Researcher: The target is a bacterial stress-response A/B barrel domain-containing protein: MFSHVVIFWTDPTNPKSADLLIEGAKKYLVPIPGVKMFHIGKMVGSHRPVVDQTYQVALNLVFENKQQQDDYQVHPLHVEFVEKVFKPNCKKVVVYDFA

The starting binder is a nanobody, numbered sequentially along its chain: EVQLLESGGGEVQPGGSLRLSCAASGFTVSDNFMSWYRQAPGKQREWVSTILPDGTTHYAESVKGRFTISRDNAKNTLYLQMSSLRAEDTAVYYCAAKVEGRSGGYYREYWGQGTLVTVKP

Modeller: Every structure and binding outcome here is computed rather than measured.

Researcher: The first round is L52S, in CDR2, where the binder's Leu52 rests against the target's Pro31. Would it likely compromise the binder's hold?

Modeller: Yes, it would likely loosen it, so the start remains the running best. Ser52 only grazes the target's Lys27, and is probably too small to cover the proline ring as leucine does.

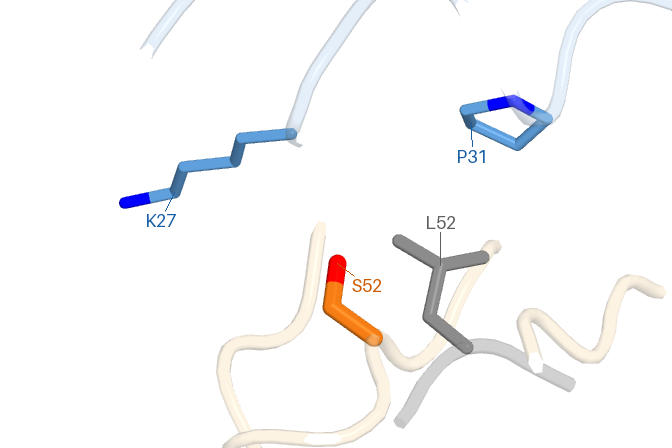
L52S near the target's Lys27 and Pro31, with the old side chain gray, the new one orange and target residues blue. The close-ups each come from a single predicted structure, whose polar contacts are dashed; the text counts only contacts that most of the models share.

Researcher: Next come F33W, T50W and G105T. Phe33 in CDR1 lies against the target's Val30 and Pro31, Thr50 in CDR2 brushes that proline, and Gly105 in CDR3 shares a backbone hydrogen bond with the target's Ile40. Where does this variant land relative to the running best?

Modeller: Below it in the predictions, so none is kept. Trp33 retains the packing and bonds to the target's Lys26 backbone, Trp50 reaches its Leu77, and Thr105 pairs with its Phe38 backbone and touches His39. The binder's Glu100 loses a salt bridge to Lys26, which may matter, but no single mutation can be blamed.

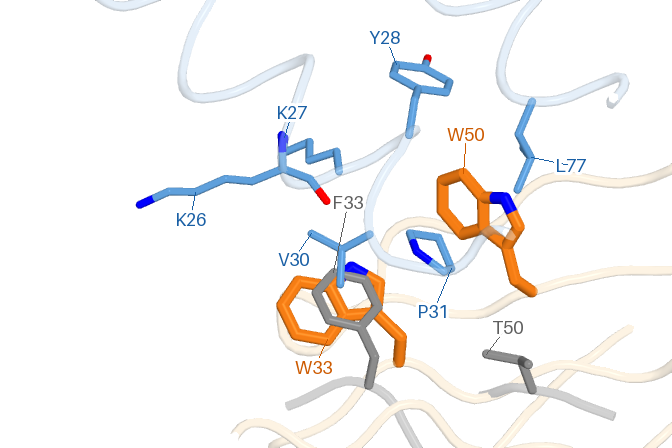
F33W and T50W with the target's Lys26, Val30, Pro31 and Leu77.

Researcher: Suppose G105N and Y107H were introduced into CDR3. Gly105 bonds to the target's Ile40, while Tyr107 contacts its Lys26, Val30 and Phe38 and pairs with the Phe38 backbone. What would happen to binding?

Modeller: It would likely improve, and both are carried forward. The pose shifts: Asn105 takes over the Phe38 pairing and touches the target's His39, while His107 meets Val30 and pairs with the target's Lys36 backbone. In the framework, Tyr37 gains a hydrogen bond to the target's His75, and Trp47 moves from its Pro33 to Pro76. The binder's Leu52 leaves the target's Pro31. The benefit may come from this reseating as a whole.

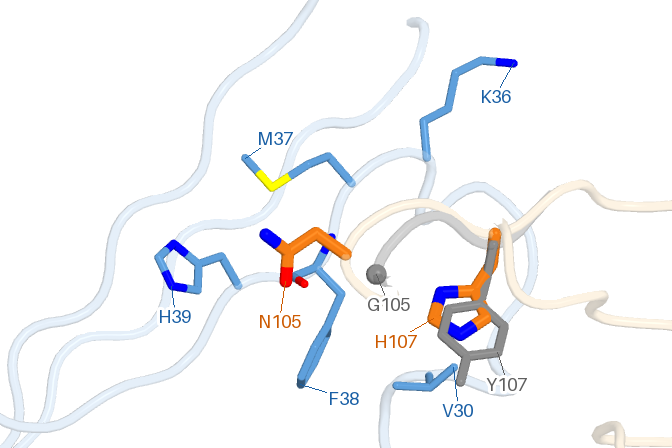
Y107H and G105N along the target's Lys36 to His39, with the old binder laid onto the new pose.

Researcher: Now N105Y replaces that asparagine beside the target's Phe38 and His39. Assuming this variant were built, would it beat the running best?

Modeller: Most likely, yes, and it becomes the running best. Tyr105 makes the same backbone bond and His39 contact, so no new partner explains the gain. Its larger side chain may cover the histidine more fully.

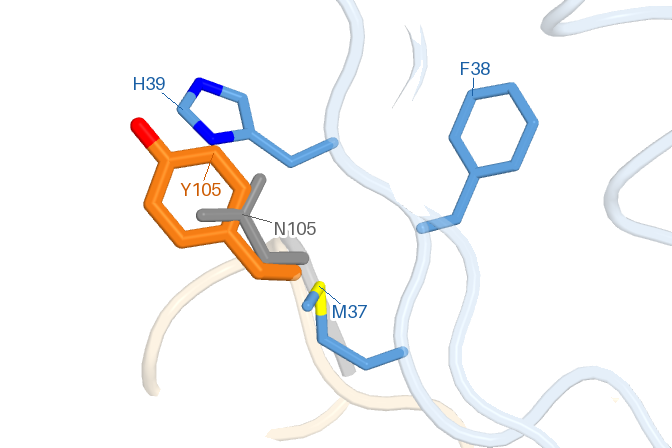
N105Y beside the target's Met37, Phe38 and His39.

Researcher: F33E puts an acid where the binder's phenylalanine covers the target's Val30 and Pro31. Is binding preserved?

Modeller: No, predicted binding falls sharply, and Phe33 stays. The variant cannot be placed reliably on the target. Burying a charge against two nonpolar side chains is probably costly.

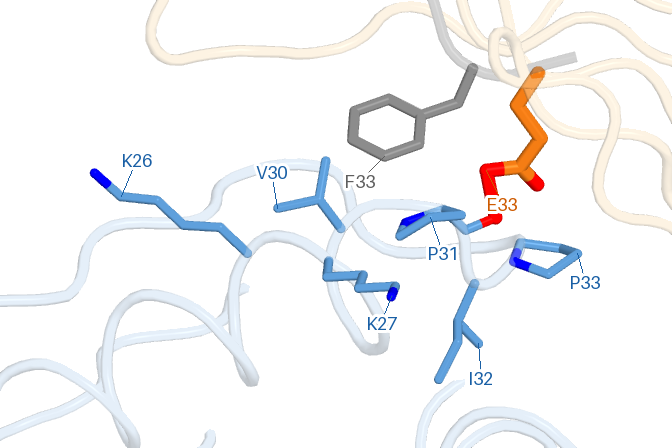
F33E with the target's Val30, Pro31 and neighbouring residues.

Researcher: The binder's Thr50 now sits against the target's Pro31. Would T50W alone likely compromise the hold?

Modeller: Yes, probably severely, so threonine is retained. Trp50 contacts the target's Leu77 instead of Pro31, and the binder's His58 loses its own contact with that leucine. The bulky indole seems to crowd a space that threonine fits.

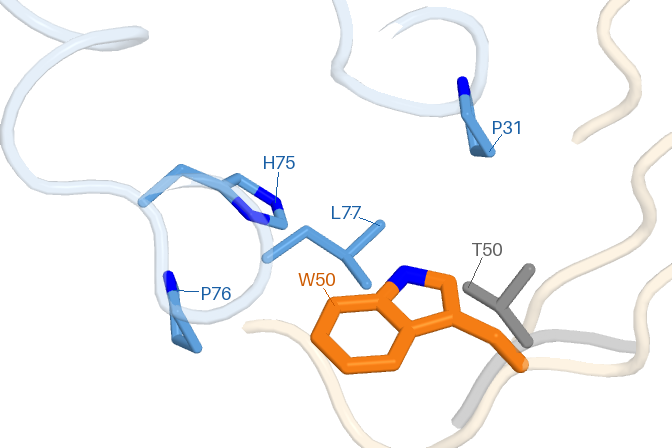
T50W among the target's Pro31, His75, Pro76 and Leu77.

Researcher: Take Y105T with H107I. Tyr105 touches the target's His39 and His107 its Val30, with backbone bonds to its Phe38 and Lys36. Where does the pair land against the running best?

Modeller: It is predicted to land below, and both are dropped. The two backbone bonds and the Val30 packing survive, but Thr105 trades His39 for the target's Met37, and the binder's Lys98 loses a bond to the Val30 backbone. Either change could contribute.

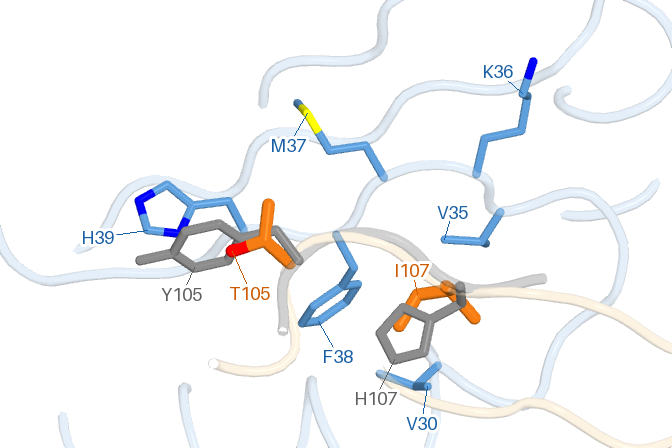
H107I and Y105T with the target's Val30, Lys36, Met37, Phe38 and His39.

Researcher: Suppose Y105M and E109Q went in together. Tyr105 meets the target's Phe38 and His39, while Glu109, also in CDR3, leans on its Pro33 and bonds to its Gly34 backbone. What would happen to binding?

Modeller: Probably little change at all, so the running best stands. Met105 keeps tyrosine's contacts, Gln109 keeps Pro33 but loses the bond, and the binder's Lys98 gains packing against the target's Val30. A long side chain may substitute for the ring at 105, though the mutations could offset each other.

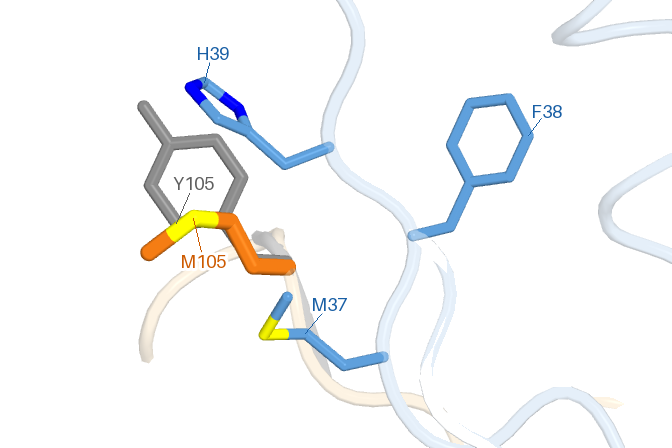
Y105M beside the target's Met37, Phe38 and His39.

Researcher: D54T comes with Y105F. Asp54 in CDR2 forms a salt bridge with the target's Lys27, and Tyr105 meets its Phe38 and His39. If built, would this beat the running best?

Modeller: Probably not; it would fall short, and neither is kept. Phe105 preserves the contacts, but Thr54 finds no stable partner. The lost charge pair is a plausible cause, although the missing tyrosine hydroxyl cannot be excluded.

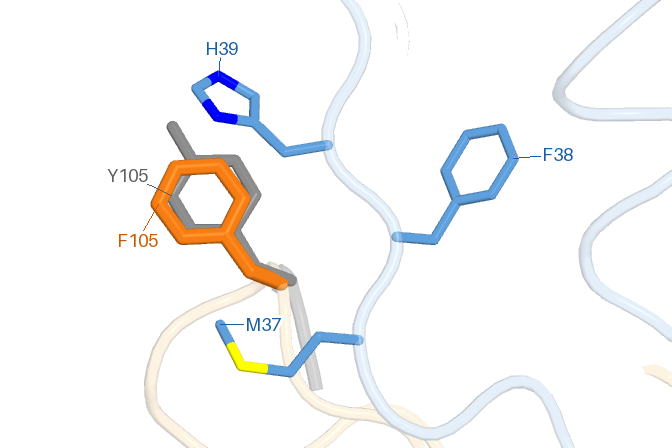
Y105F next to the target's Met37, Phe38 and His39.

Researcher: F33M swaps the ring on the target's Val30 and Pro31 for a flexible, nonpolar chain. Is binding preserved?

Modeller: No, it is expected to be greatly reduced, so Phe33 remains. Met33 touches both residues, so the contacts alone don't explain the drop. A flat, rigid ring may fit them more closely.

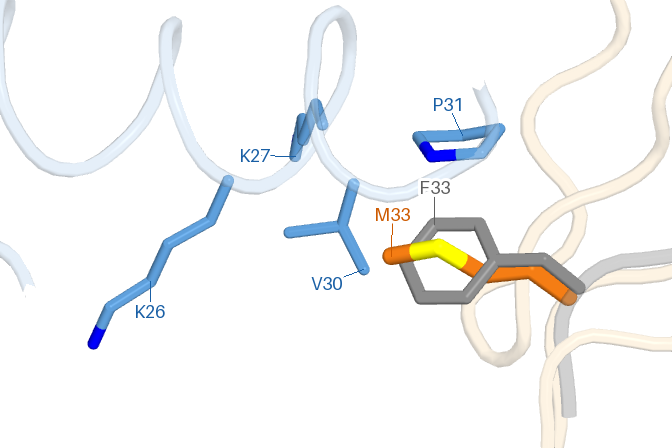
F33M facing the target's Lys26, Lys27, Val30 and Pro31.

Researcher: Would F33Q, a neutral amide in place of the ring over the target's Val30 and Pro31, likely compromise the hold?

Modeller: Yes, likely by a wide margin, and it is set aside. No dependable binding arrangement emerges. Even without a charge, a flexible polar side chain appears ill suited to this nonpolar patch.

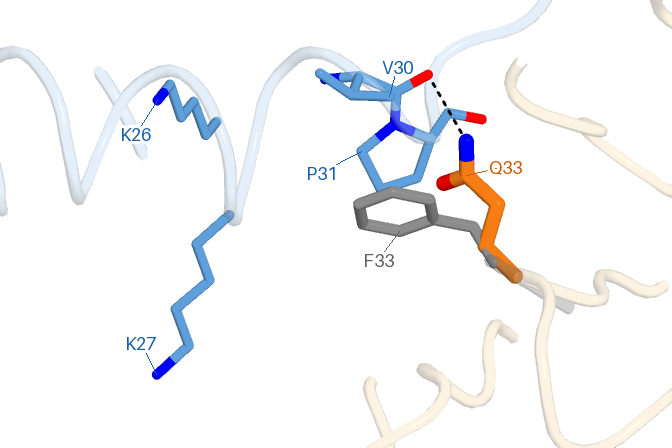
F33Q near the target's Lys26, Lys27, Val30 and Pro31.

Researcher: F33L offers the target's Val30 and Pro31 a branched hydrocarbon instead of phenylalanine. Where does it land relative to the running best?

Modeller: Far below it in predicted binding, so nothing changes. Leu33 reaches both residues, but the binder's His107 loses contact with Val30. Hydrophobicity alone seems insufficient here.

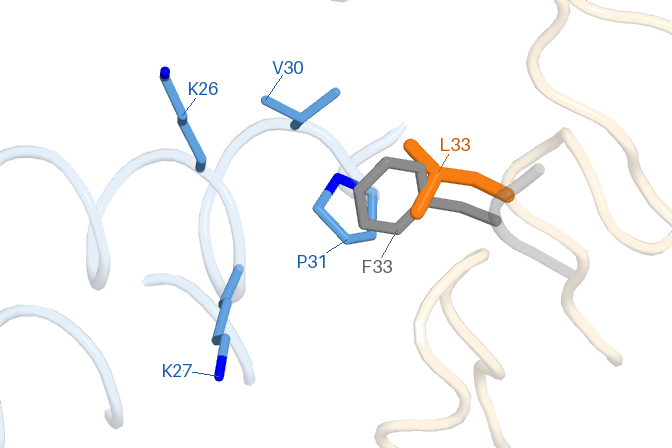
F33L beside the target's Lys26, Lys27, Val30 and Pro31.

Researcher: Suppose F33Y added a hydroxyl to the ring lying on the target's Val30 and Pro31. What would happen to binding?

Modeller: Probably very little, and the running best keeps phenylalanine. Tyr33 holds both contacts and adds a hydrogen bond to the target's Lys26 backbone, with no evident net benefit. That suggests the shared aromatic ring does the work.

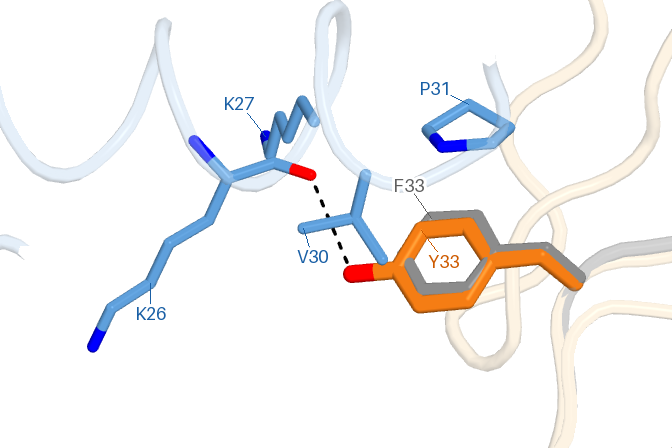
F33Y with the target's Lys26, Lys27, Val30 and Pro31.

Researcher: E109V replaces the glutamate that touches the target's Pro33 and bonds to its Gly34 backbone. Assuming it were built, would it outdo the running best?

Modeller: Probably not; it would bind less well, so Glu109 stays. Val109 keeps Pro33 and loses the bond. Glutamine also loses that bond, with no net cost alongside Y105M, so valine's short, branched, nonpolar side chain may be part of the problem.

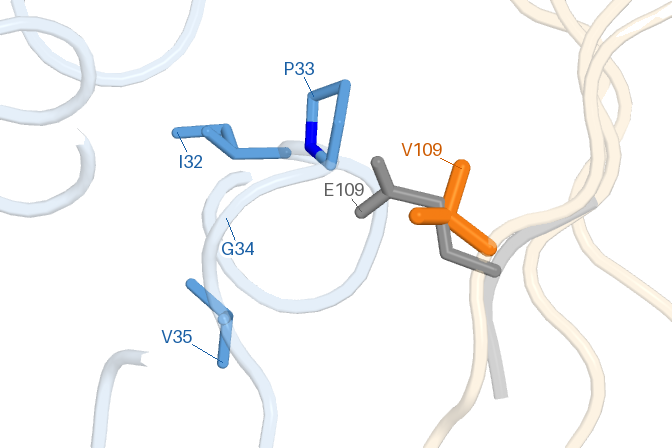
E109V along the target's Ile32, Pro33, Gly34 and Val35.

Researcher: In the running best, Leu52 lies against the target's Lys27. Is binding preserved with L52S on this background?

Modeller: Preserved and improved, by prediction, so Ser52 is carried forward. It only skims Lys27, while the binder's His58 now settles against that lysine. In the first round leucine covers the target's Pro31, but in the shifted pose it no longer does, and shrinking it may make room around Lys27. A mutation's value can depend on the pose.

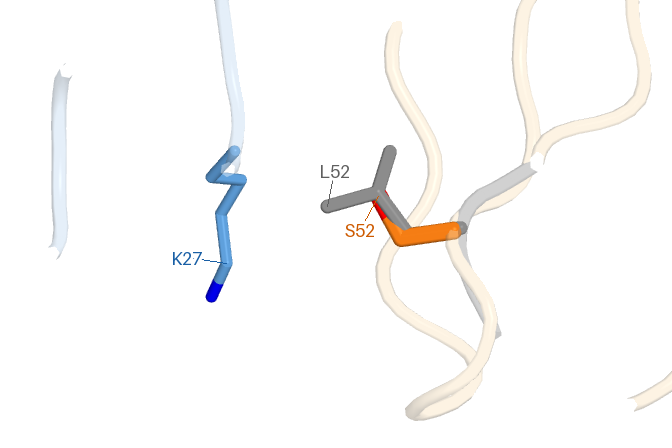
L52S beside the target's Lys27.

Researcher: The binder's Phe33 now contacts the target's Lys27, Val30 and Pro31. Would F33I likely compromise the hold?

Modeller: Yes, the modelled hold is much weaker, and Phe33 is retained. Ile33 keeps Val30 and Pro31, but both it and the binder's His58 lose Lys27. Isoleucine probably lacks the ring's reach and flat face.

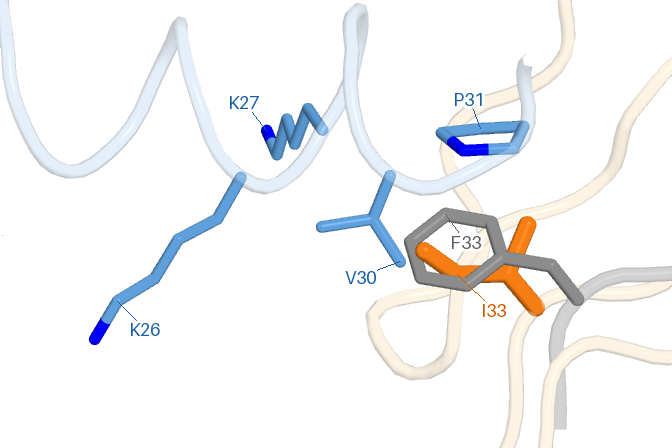
F33I facing the target's Lys26, Lys27, Val30 and Pro31.

Researcher: Consider F33L, Y105F and Y106I together. Phe33 covers the target's Lys27, Val30 and Pro31, Tyr105 meets its Phe38 and His39, and Tyr106 rests on its Met37. Where does this variant land?

Modeller: Far below the running best in the predictions, so all three are dropped. Its placement is too uncertain to assign contacts. F33L is damaging alone on an earlier background and may suffice here, but the share of the other two is unknown.

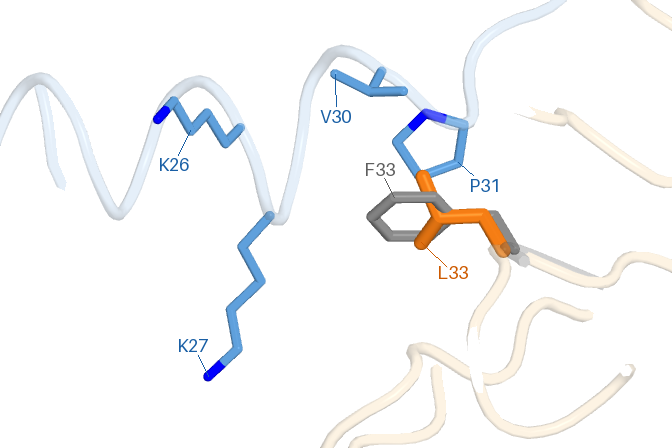
F33L near the target's Lys26, Lys27, Val30 and Pro31.

Researcher: Suppose T56D, H58F and H107Y were introduced. In CDR2, Thr56 just brushes the target's Lys27, and His58 contacts its Lys27, Tyr28 and Leu77. His107 meets the target's Val30 and its Lys36 backbone. What would happen to binding?

Modeller: It would likely improve, and all three join the running best. Asp56 lies against Lys27 and forms a salt bridge with it, Phe58 keeps histidine's partners, and Tyr107 adds packing against the target's Phe38. The binder's Lys98 loses its bond to the Val30 backbone. The extra charge pair and aromatic surface could both help, but their effects cannot be separated.

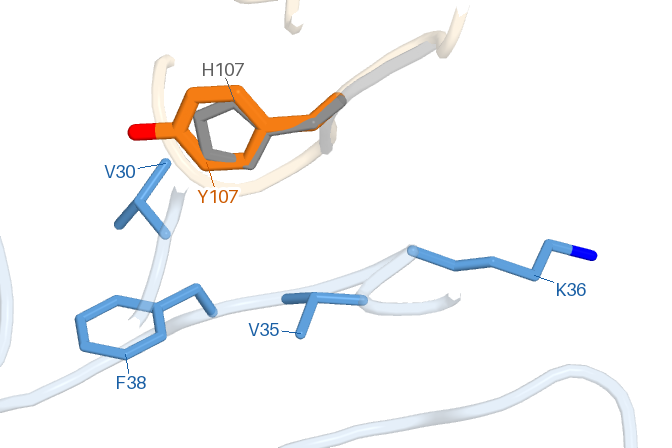
H107Y with the target's Val30, Val35, Lys36 and Phe38.

Researcher: On this background, F33L replaces the ring spanning the target's Lys27, Val30 and Pro31. If built, would it beat the running best?

Modeller: Probably not; it would fall far short, so Phe33 stays. Leu33 keeps Val30 and Pro31, but neither it nor the binder's Asp56 packs against Lys27. The binder's Lys98 regains its Val30 backbone bond, which apparently cannot make up for the ring.

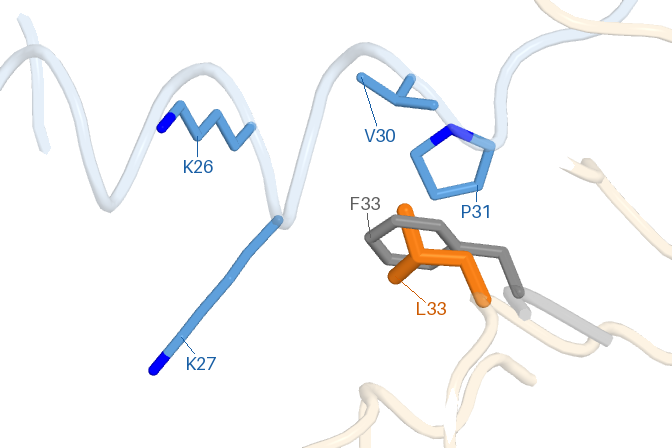
F33L among the target's Lys26, Lys27, Val30 and Pro31.

Researcher: Which design is best overall?

Modeller: The one carrying L52S, T56D, H58F and G105Y relative to the start, with position 107 back to tyrosine. Its predicted binding is far better than the start's, and its interface is modelled with confidence: EVQLLESGGGEVQPGGSLRLSCAASGFTVSDNFMSWYRQAPGKQREWVSTISPDGDTFYAESVKGRFTISRDNAKNTLYLQMSSLRAEDTAVYYCAAKVEGRSGYYYREYWGQGTLVTVKP

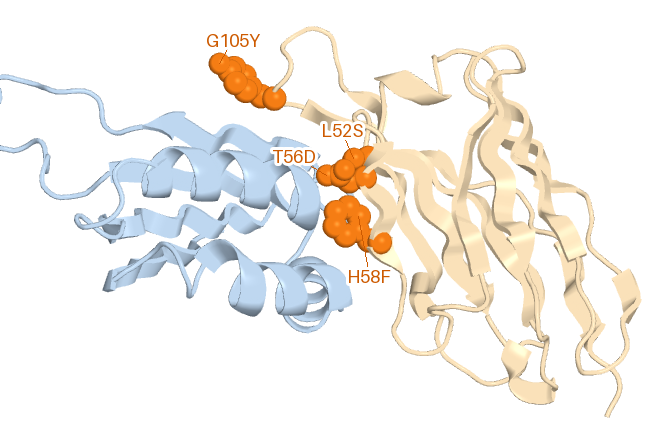
The whole final complex, with the target pale blue, the binder pale orange and side chains that differ from the start as orange spheres.

Researcher: What does this target want from a binder?

Modeller: The predictions favor phenylalanine or tyrosine at binder position 33, over the target's Lys27, Val30 and Pro31, where a helix runs into a loop. Around that lysine, they favor a CDR2 combining small Ser52, acidic Asp54 and Asp56, and aromatic Phe58.

Along the target's Lys36 to His39 strand, they favor backbone pairing with CDR3, a large side chain such as tyrosine at 105 and a ring at 107, though 107 is never varied alone. The binder's Lys98 and Glu109 bond to the backbone of the preceding target loop, while framework Tyr37, Trp47 and Trp111 together cover the target's Pro33 and His75 to Leu77.

They disfavor non-aromatic side chains at binder position 33, even hydrophobic ones, along with tryptophan at 50, valine at 109 and, less certainly, removing the acid at 54.